Researcher: The target is phosphoribosyl-AMP cyclohydrolase, with the sequence: MIDLDTLKYENGLILAVVQDQKSREVLMCAYMNREALEKTVKTGIAHFWSRSRKQLWKKGETSGHLQKVKEIRIDCDMDSVLLLVEQVGGACHMGYRSCFYRNLKGEVVGEKVFEPKDVY

The starting minibinder is: GLGRYLSRRQQPHFRAMALREMRKQRTREERLRAYNQVVLDLLGDIDDPAFDREFERLLRRAEQ

In silico complex, binder last:
């Protein structure tokens, strides 16, 4: 087990990329502090740190759309992590599997997997 | 306002969910954390004052 204290946090934070472990679709990005990463390891559920709200959050706690972590990979610089997850429902409140559902032209390119009114 | 992030149909659902979680708490600080959990789970780390103003409106309702 790599010691979490050997990771290269910047201002206490490390970037997490979240990827669907089956489809390999990138679902979202968010920041983690040491506590968020430790809780993610201990519980197997993705936790993140809000820079704007200064608060730990468990992804899916309210919606039920949990991100069940199957593997955590560390990039070669040790300054970001990749969370390979089993995504319950969708990562996006607009009903899409991935938060990256629009391209730079503004076109919807992502898969919609639920109606927001059925969950939110 | 909220419309930058939530459709008109989503806004009542967001408010209801946030208020429900806030009412489970007693103190302002606990209610803020509960509100923030709803925002973060839905929208990620959004830094827009409209959500701060919305918290204050909902807080008054939660205290009733």
């Amino acid at each position: 087990m790599i010691d979490l204290d050997t990771l290269k946090y910047e201002n206490g934070l490390i970037l997490a990329v979240v990827q669907d472990q089956k489809s390999r679709e990138v679902l979202m990005c968010a920041y983690m502090n040491r506590e968020a990463l430790e809780k993610t390891v201990k519980t197997g559920i993705a936790h993140f740190w809000s820079r704007s709200r200064k608060q730990l959050w468990k992804k899916g706690e309210t919606s039920g759309h949990l991100q069940k972590v199957k593997e955590i990979r560390i990039d070669c610089d040790m300054d970001s992590v990749l969370l390979l997850v089993e995504q319950v429902g969708g990562a996006c409140h607009m009903g899409y599997r991935s938060c990256f559902y629009r391209n730079l032209k503004g076109e919807v390119v992502g898969e919609k997997v639920f109606e927001p009114k059925d969950v939110y | 306002g909220l419309g930058r992030y939530l459709s008109r149909r989503q806004q009542p659902h967001f408010r209801a969910m946030a208020l429900r979680e806030m009412r489970k708490q007693r103190t302002r600080e606990e209610r803020l954390r509960a509100y923030n959990q709803v925002v973060l789970d839905l929208l990620g780390d959004i830094d827009d004052p409209a959500f701060d103003r919305e918290f204050e409106r909902l807080l008054r309702r939660a205290e009733q």

Modeller: All structures and binding outcomes here are computer predictions, not measurements.

Researcher: The first design is I46L/F51L. The binder's Ile46, in a loop, hydrogen-bonds through its backbone to target Ser52 and Arg53, while Phe51 in helix 3 grazes Arg53. What happens?

Modeller: The pair is computed to be neutral, so the starting design remains the current lead. Leu46 keeps both bonds, which need no particular side chain, and Leu51 rests against Arg53. Both replacements preserve hydrophobic character, which probably explains the tolerance.

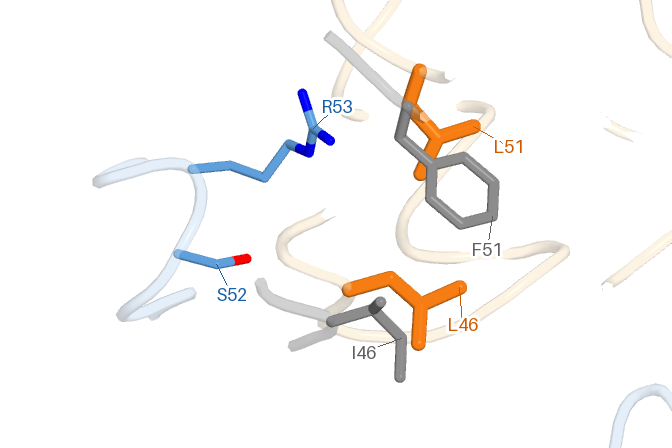
I46L/F51L beside target Ser52 and Arg53, with old side chains gray, new ones orange and target residues blue. Throughout, dashed lines are the polar contacts of just the one model drawn; only those that persist from model to model count as bonds in the text.

Researcher: What about L6V/L43F? Leu6, in a loop, just reaches target His93, and Leu43 in helix 2 lies against it.

Modeller: This design outperforms the start in silico and becomes the current lead. Phe43 keeps the His93 contact, Val6 brushes target Tyr120, and the binder's Gln10 now engages target Lys117 and Tyr120. A flat phenyl ring may suit the histidine, though either replacement could be responsible.

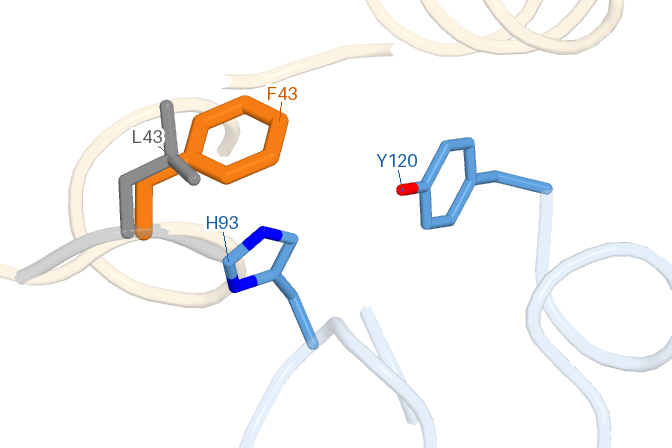
L43F with target His93 and Tyr120.

Researcher: Take Q37A/D47A. Gln37 in helix 2 touches target Trp57 and hydrogen-bonds to Glu61 and the Lys58 backbone. Loop residue Asp47 touches target Ser52.

Modeller: The change is computed to be favorable, and both alanines enter the current lead. Ala37 only skims target Gln55, Glu61 and Thr62, and Ala47 hardly reaches Ser52. The contacts don't explain the gain. Alanine's preference for helices might help at 37, and polar contacts do not always repay the cost of shedding water.

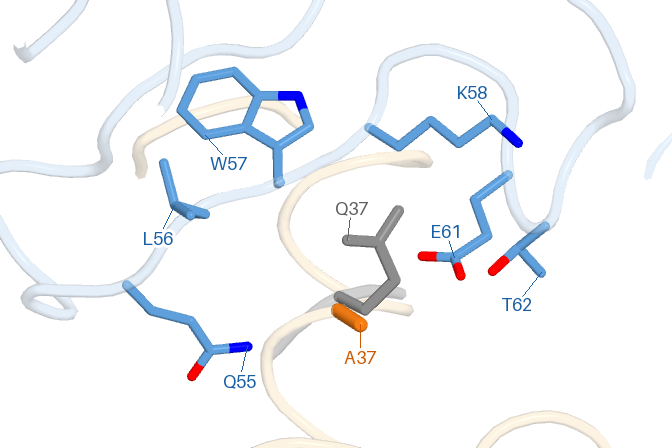
Q37A among target Gln55, Trp57, Lys58, Glu61 and Thr62.

Researcher: How does H13R/F43L fare? His13 in helix 1 sits against target Tyr120, and Phe43 now touches both His93 and Tyr120.

Modeller: It underperforms the current lead in silico. Arg13 stays on Tyr120 and bonds to the backbone of target Lys117, but Leu43 retains only His93. The binder's Phe14 loses its Tyr120 contact, and Gln10 its hydrogen bond there. The new bond apparently cannot offset looser packing around the tyrosine.

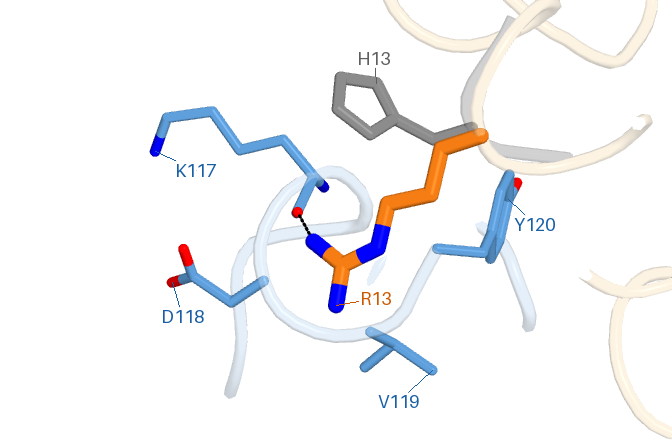
H13R near target Lys117 and Tyr120.

Researcher: Consider Q10I/M17N, both in helix 1. Gln10 touches target Lys117 and Tyr120, bonding to the latter's backbone, and Met17 spans target Thr62 and Tyr120.

Modeller: That pair is computed to be unfavorable. Ile10 touches target Pro116 instead, and Asn17 scarcely reaches Tyr120. Isoleucine's side chain cannot hydrogen-bond, and asparagine is shorter and more polar than methionine, so either could weaken the predicted hold on Tyr120.

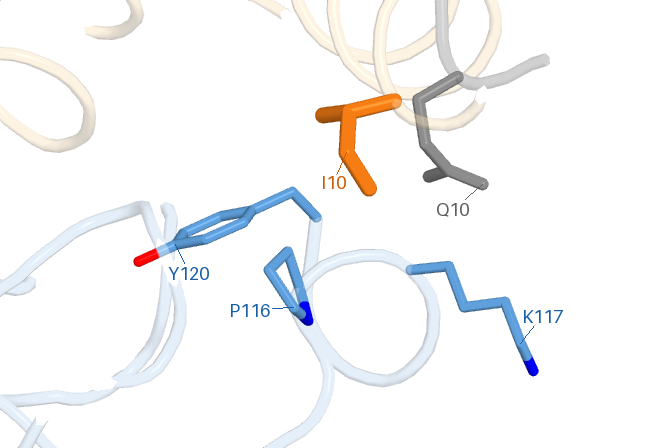
Q10I with target Pro116, Lys117 and Tyr120.

Researcher: And F43L/A47D? Phe43 meets target His93 and Tyr120, while Ala47 lies at the edge of target Ser52.

Modeller: In silico, this underperforms the current lead. Asp47 regains the Ser52 contact and Leu43 touches only His93. The binder's Val6 leaves Tyr120, and Gln10 loses its bond there. Both replacements undo parts of earlier gains, so their effects cannot be separated.

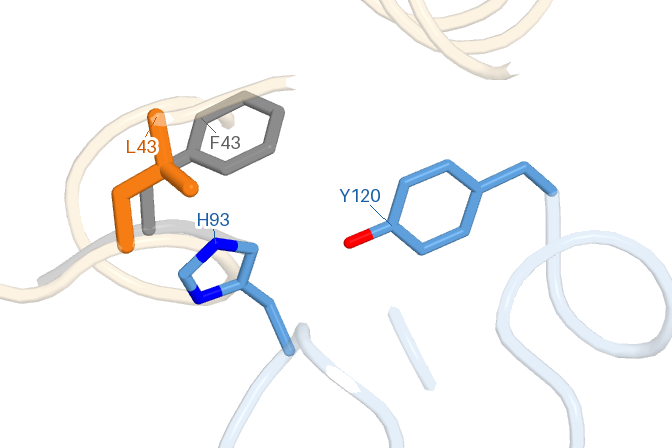
F43L beside target His93 and Tyr120.

Researcher: Suppose the pair is P12D/F43L. Pro12 in helix 1 has no lasting target contact, and Phe43 again starts against target His93 and Tyr120.

Modeller: The result is computed to be unfavorable. Asp12 makes no stable contact either, Leu43 keeps only His93, and Val6 and Gln10 lose the same interactions as before. F43L has now accompanied a decline with three different partners, suggesting that phenylalanine fills this site better, although the replacement never appears alone.

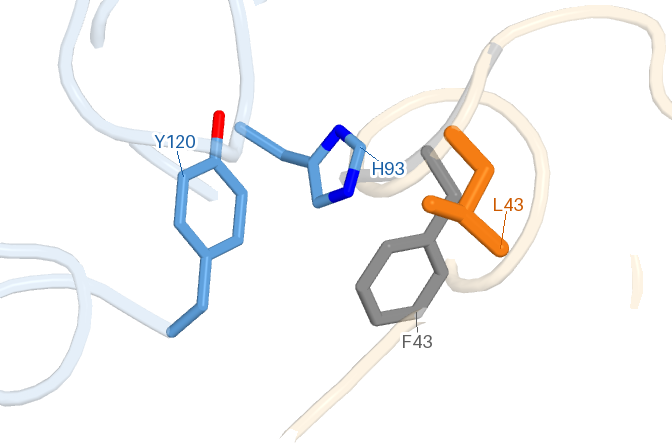
F43L in the P12D/F43L design, with target His93 and Tyr120.

Researcher: What of F43H/D45V? Phe43 rests on target His93 and Tyr120. Loop residue Asp45 touches target Ser50 and Trp57, and hydrogen-bonds to Ser50, Ser52 and the backbone of Arg51 and Ser52.

Modeller: It underperforms by a wide margin in silico. No reliable binding arrangement emerges, so the new contacts are unknown. Valine cannot accept the hydrogen bonds that a carboxylate collects from this target loop, which is a plausible cause. The more polar ring at 43 may also contribute.

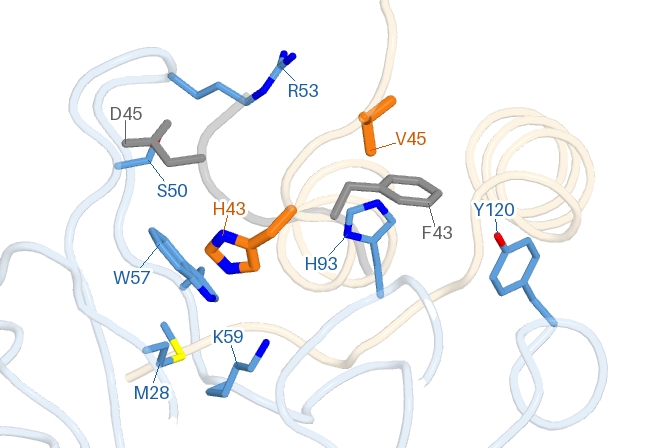
F43H/D45V laid onto the earlier design's pose, with target Ser50, Arg53, Trp57, His93 and Tyr120.

Researcher: Next is L40M/F51K. Leu40 in helix 2 nestles against target Ser50, Arg53 and Trp57, and Phe51 lightly touches Arg53.

Modeller: This is computed to be strongly unfavorable. Met40 keeps those neighbors and adds target Gln55, while Lys51 still grazes Arg53. Farther away, Val6 and Gln10 lose interactions with target Tyr120. The local contacts explain little. Flexible methionine may fit less snugly, or lysine may disturb the binder's own packing and put a positive charge near Arg53.

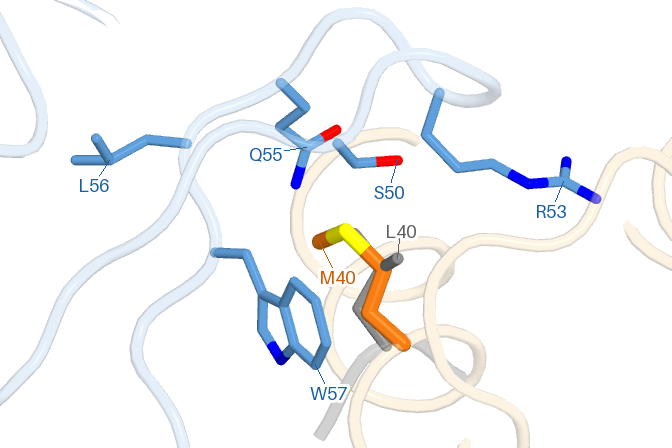
L40M among target Ser50, Arg53, Gln55 and Trp57.

Researcher: In H13I/F14D, both original residues sit in helix 1 against target Tyr120. How does that turn out?

Modeller: The design falls far below the current lead in silico, and the prediction cannot place it on the target with confidence. Two rings beside Tyr120 are removed together. Putting a charged aspartate into that packed cluster is likely costly, though Ile13 could share the blame.

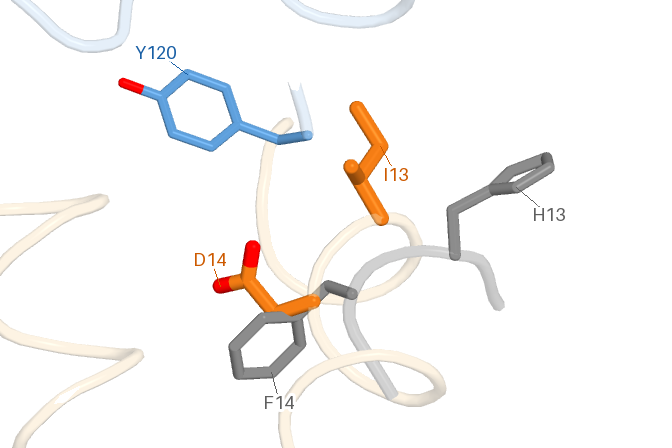
H13I/F14D with target Tyr120.

Researcher: How about A37H/L42S in helix 2? Ala37 skims target Gln55, Glu61 and Thr62, and Leu42 leans on target Tyr120.

Modeller: The pair is computed to be highly unfavorable. His37 recovers glutamine's former contacts with target Trp57, Lys58 and Glu61. Ser42 still touches Tyr120, but the binder's Val6, Gln10 and Phe14 no longer pack there. Small, polar serine may leave that cluster unsupported, and the contacts at 37 again show no sign of helping.

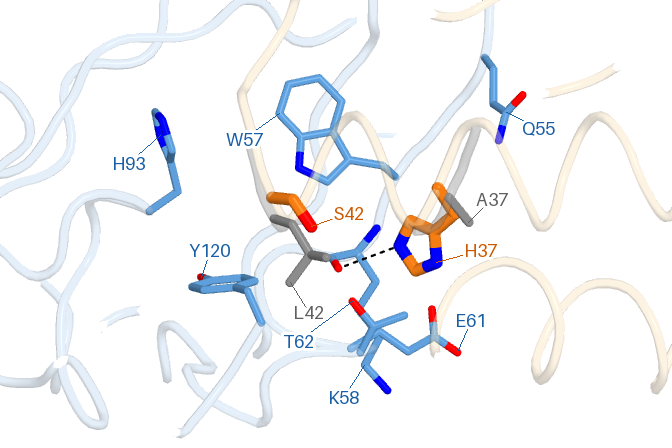
A37H/L42S with target Trp57, Lys58, Glu61 and Tyr120.

Researcher: Then there is V6I/D41K. Val6 touches target Tyr120. Asp41 in helix 2 hydrogen-bonds along the target backbone from Gly60 to Ser63, and to the Ser63 side chain.

Modeller: In silico it underperforms severely. Ile6 has no consistent contact, and Lys41 is left touching target Glu61 with a backbone bond to Thr62. The binder's His13 and Phe14 also leave Tyr120. A loop offering backbone NH groups suits a short, negative acceptor, so the long, positive lysine is the likelier cause.

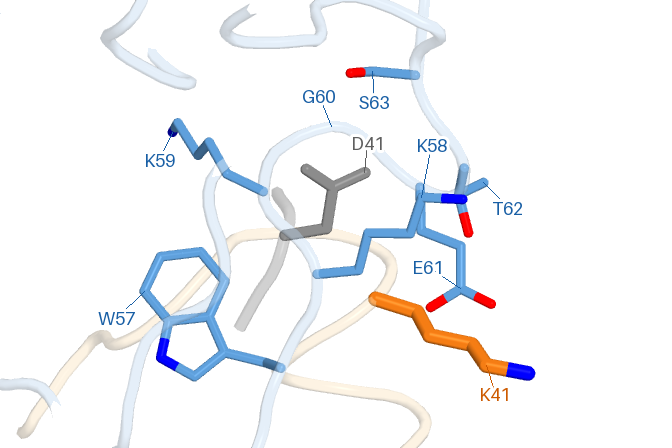
D41K beside the target loop from Lys59 to Ser63.

Researcher: What does M22I/V38I do? Met22 in helix 1 makes no regular contact with the target, and Val38 in helix 2 touches target Thr62.

Modeller: It outperforms the current lead in silico and takes its place. Ile22 remains off the interface, Ile38 stays on Thr62, and Phe43 gives up target Tyr120 while keeping His93. No new contact accounts for the gain. The extra carbon at 38 may improve the fit, or either isoleucine may steady the binder's fold.

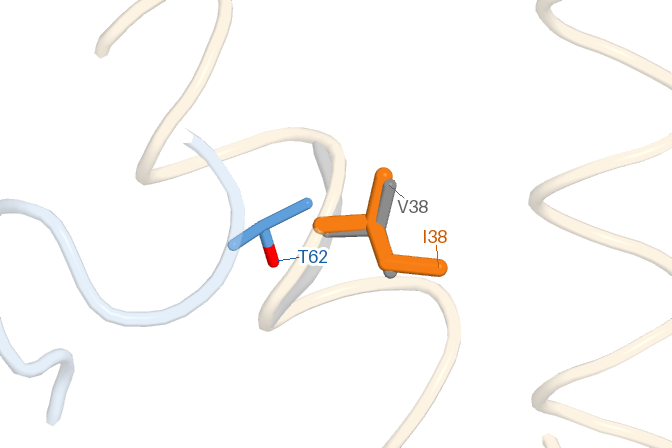
V38I against target Thr62.

Researcher: Take Q10D/L42Y. Gln10 touches target Lys117 and bonds to the Tyr120 backbone, and Leu42 lies against that tyrosine.

Modeller: The combination is computed to be unfavorable. Asp10 keeps only Lys117. Tyr42 reaches target Thr62, Ser63, Val119 and Tyr120, bonding to the Val119 backbone, but the binder's Met17 and Ile38 lose Thr62. The larger ring may displace its neighbors, while aspartate lacks glutamine's reach and its ability to donate a hydrogen bond.

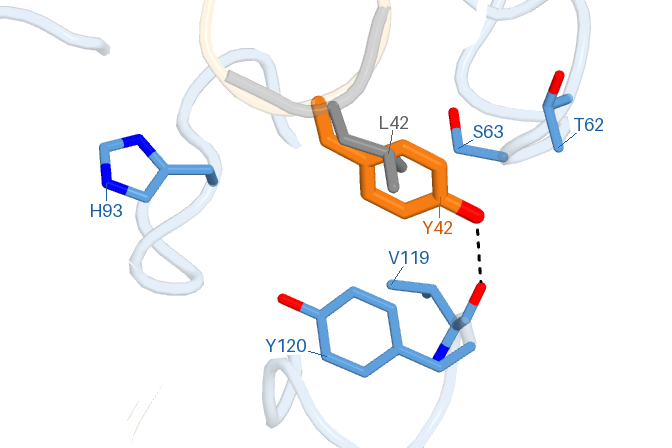
L42Y among target Thr62, Ser63, Val119 and Tyr120.

Researcher: And F14Y/L42Y, where both original side chains rest on target Tyr120?

Modeller: That design underperforms the current lead heavily in silico, with no dependable model of the complex. Tyr42 still allowed a defined arrangement alongside Asp10, so the added hydroxyl at 14, or crowding between the two new tyrosines, may be the further problem.

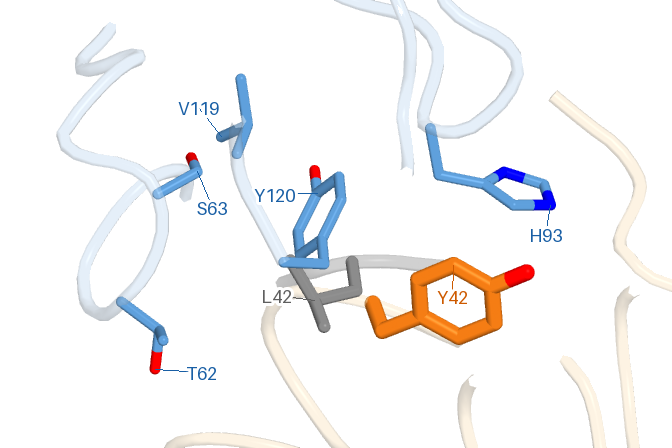
L42Y in the F14Y/L42Y design, with target Thr62, Ser63, Val119 and Tyr120.

Researcher: What about R33Y/F43Y in helix 2? Arg33 lies against target Gln55 and bonds to it through its own backbone, and Phe43 rests on target His93.

Modeller: This pair is computed to be markedly unfavorable. Both tyrosines preserve those contacts, yet the binder's Val6 and Phe14 lose target Tyr120, and Asp41 loses its bond to target Lys59. The cause is unclear, but subtle repositioning is possible, and an aromatic ring at 43 does not by itself guarantee a good fit.

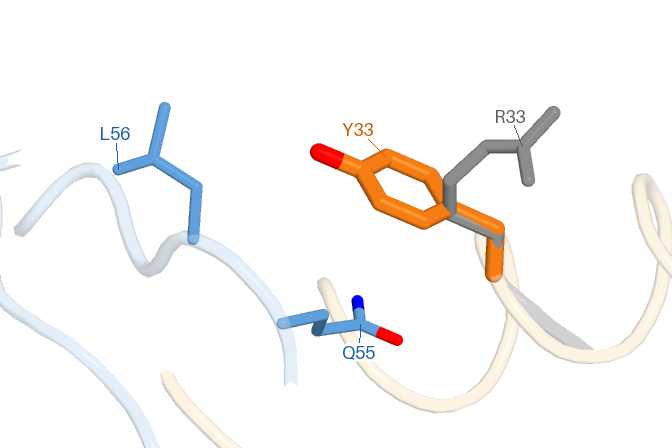
R33Y next to target Gln55 and Leu56.

Researcher: Consider Q10D/M17Y. Gln10 engages target Lys117 and Tyr120, and Met17 bridges target Thr62 and Tyr120.

Modeller: It greatly underperforms in silico. Asp10 touches Tyr120 but lacks the hydrogen bond and the Lys117 contact, while Tyr17 keeps both of methionine's neighbors. Every replacement at 10 has lost that bond and accompanied a decline. A rigid ring at 17 may also fit less well than a pliable chain.

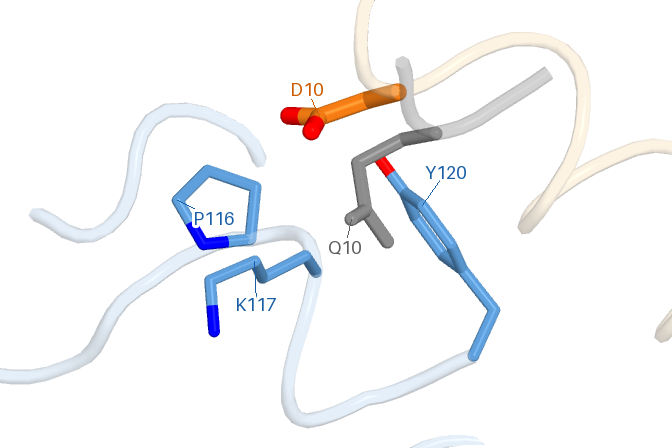
Q10D near target Pro116, Lys117 and Tyr120.

Researcher: How does R33A/I46D compare? Arg33 packs against target Gln55 and makes a backbone bond to it, and Ile46's backbone bonds to target Ser52 and Arg53.

Modeller: The design is computed to be unfavorable. Ala33 keeps the bond but loses the packing, and Asp46 bonds only to Arg53. Since leucine was tolerated at 46, a hydrophobic side chain may help shape this binder loop, though the shortening at 33 could matter too.

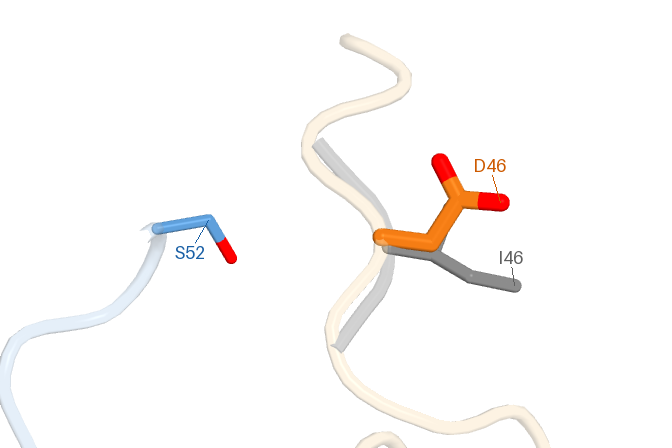
I46D beside target Ser52.

Researcher: Which design is best overall?

Modeller: The one carrying L6V/M22I/Q37A/V38I/L43F/D47A, which far outperforms the start in silico and has a confidently predicted interface. Its sequence is: GLGRYVSRRQQPHFRAMALREIRKQRTREERLRAYNAIVLDLFGDIADPAFDREFERLLRRAEQ

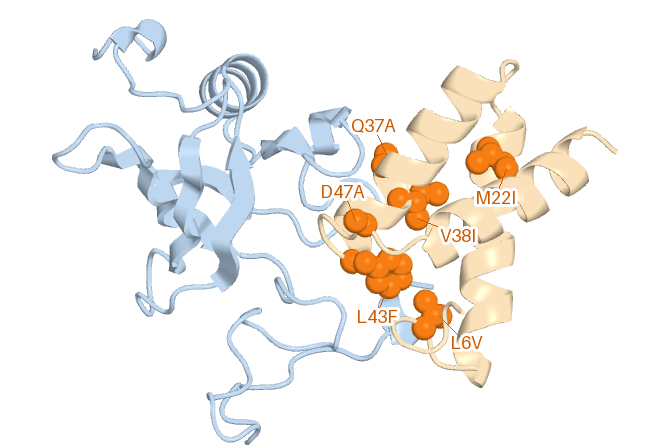
The final complex, with the target pale blue, the binder pale orange and side chains that differ from the start as orange spheres.

Researcher: What does this target want from a binder?

Modeller: The predictions favor two aspartate anchors on the binder: Asp41 for the target loop from Gly60 to Ser63, and Asp45 for target Ser50 to Ser52. Between these loops, the binder's Leu40 fits against target Arg53 and Trp57. Binder Arg33 and Asn36 meet target Gln55, and binder Asp52 forms a salt bridge with Arg53, although Asn36 and Asp52 are never varied.

They also favor enclosing target Tyr120 with the binder's Val6, His13, Phe14, Met17 and Leu42, with Gln10 supplying a hydrogen bond. Phenylalanine at 43 suits target His93, isoleucine at 38 suits target Thr62, and alanine serves at 37 and 47.

They disfavor replacing either anchor, putting charged or small polar residues around Tyr120, introducing tyrosines into that cluster or at 43, and placing charges at 46 or 51. Because replacements come in pairs, each preference is an inference, and added contacts alone are a poor guide to predicted binding.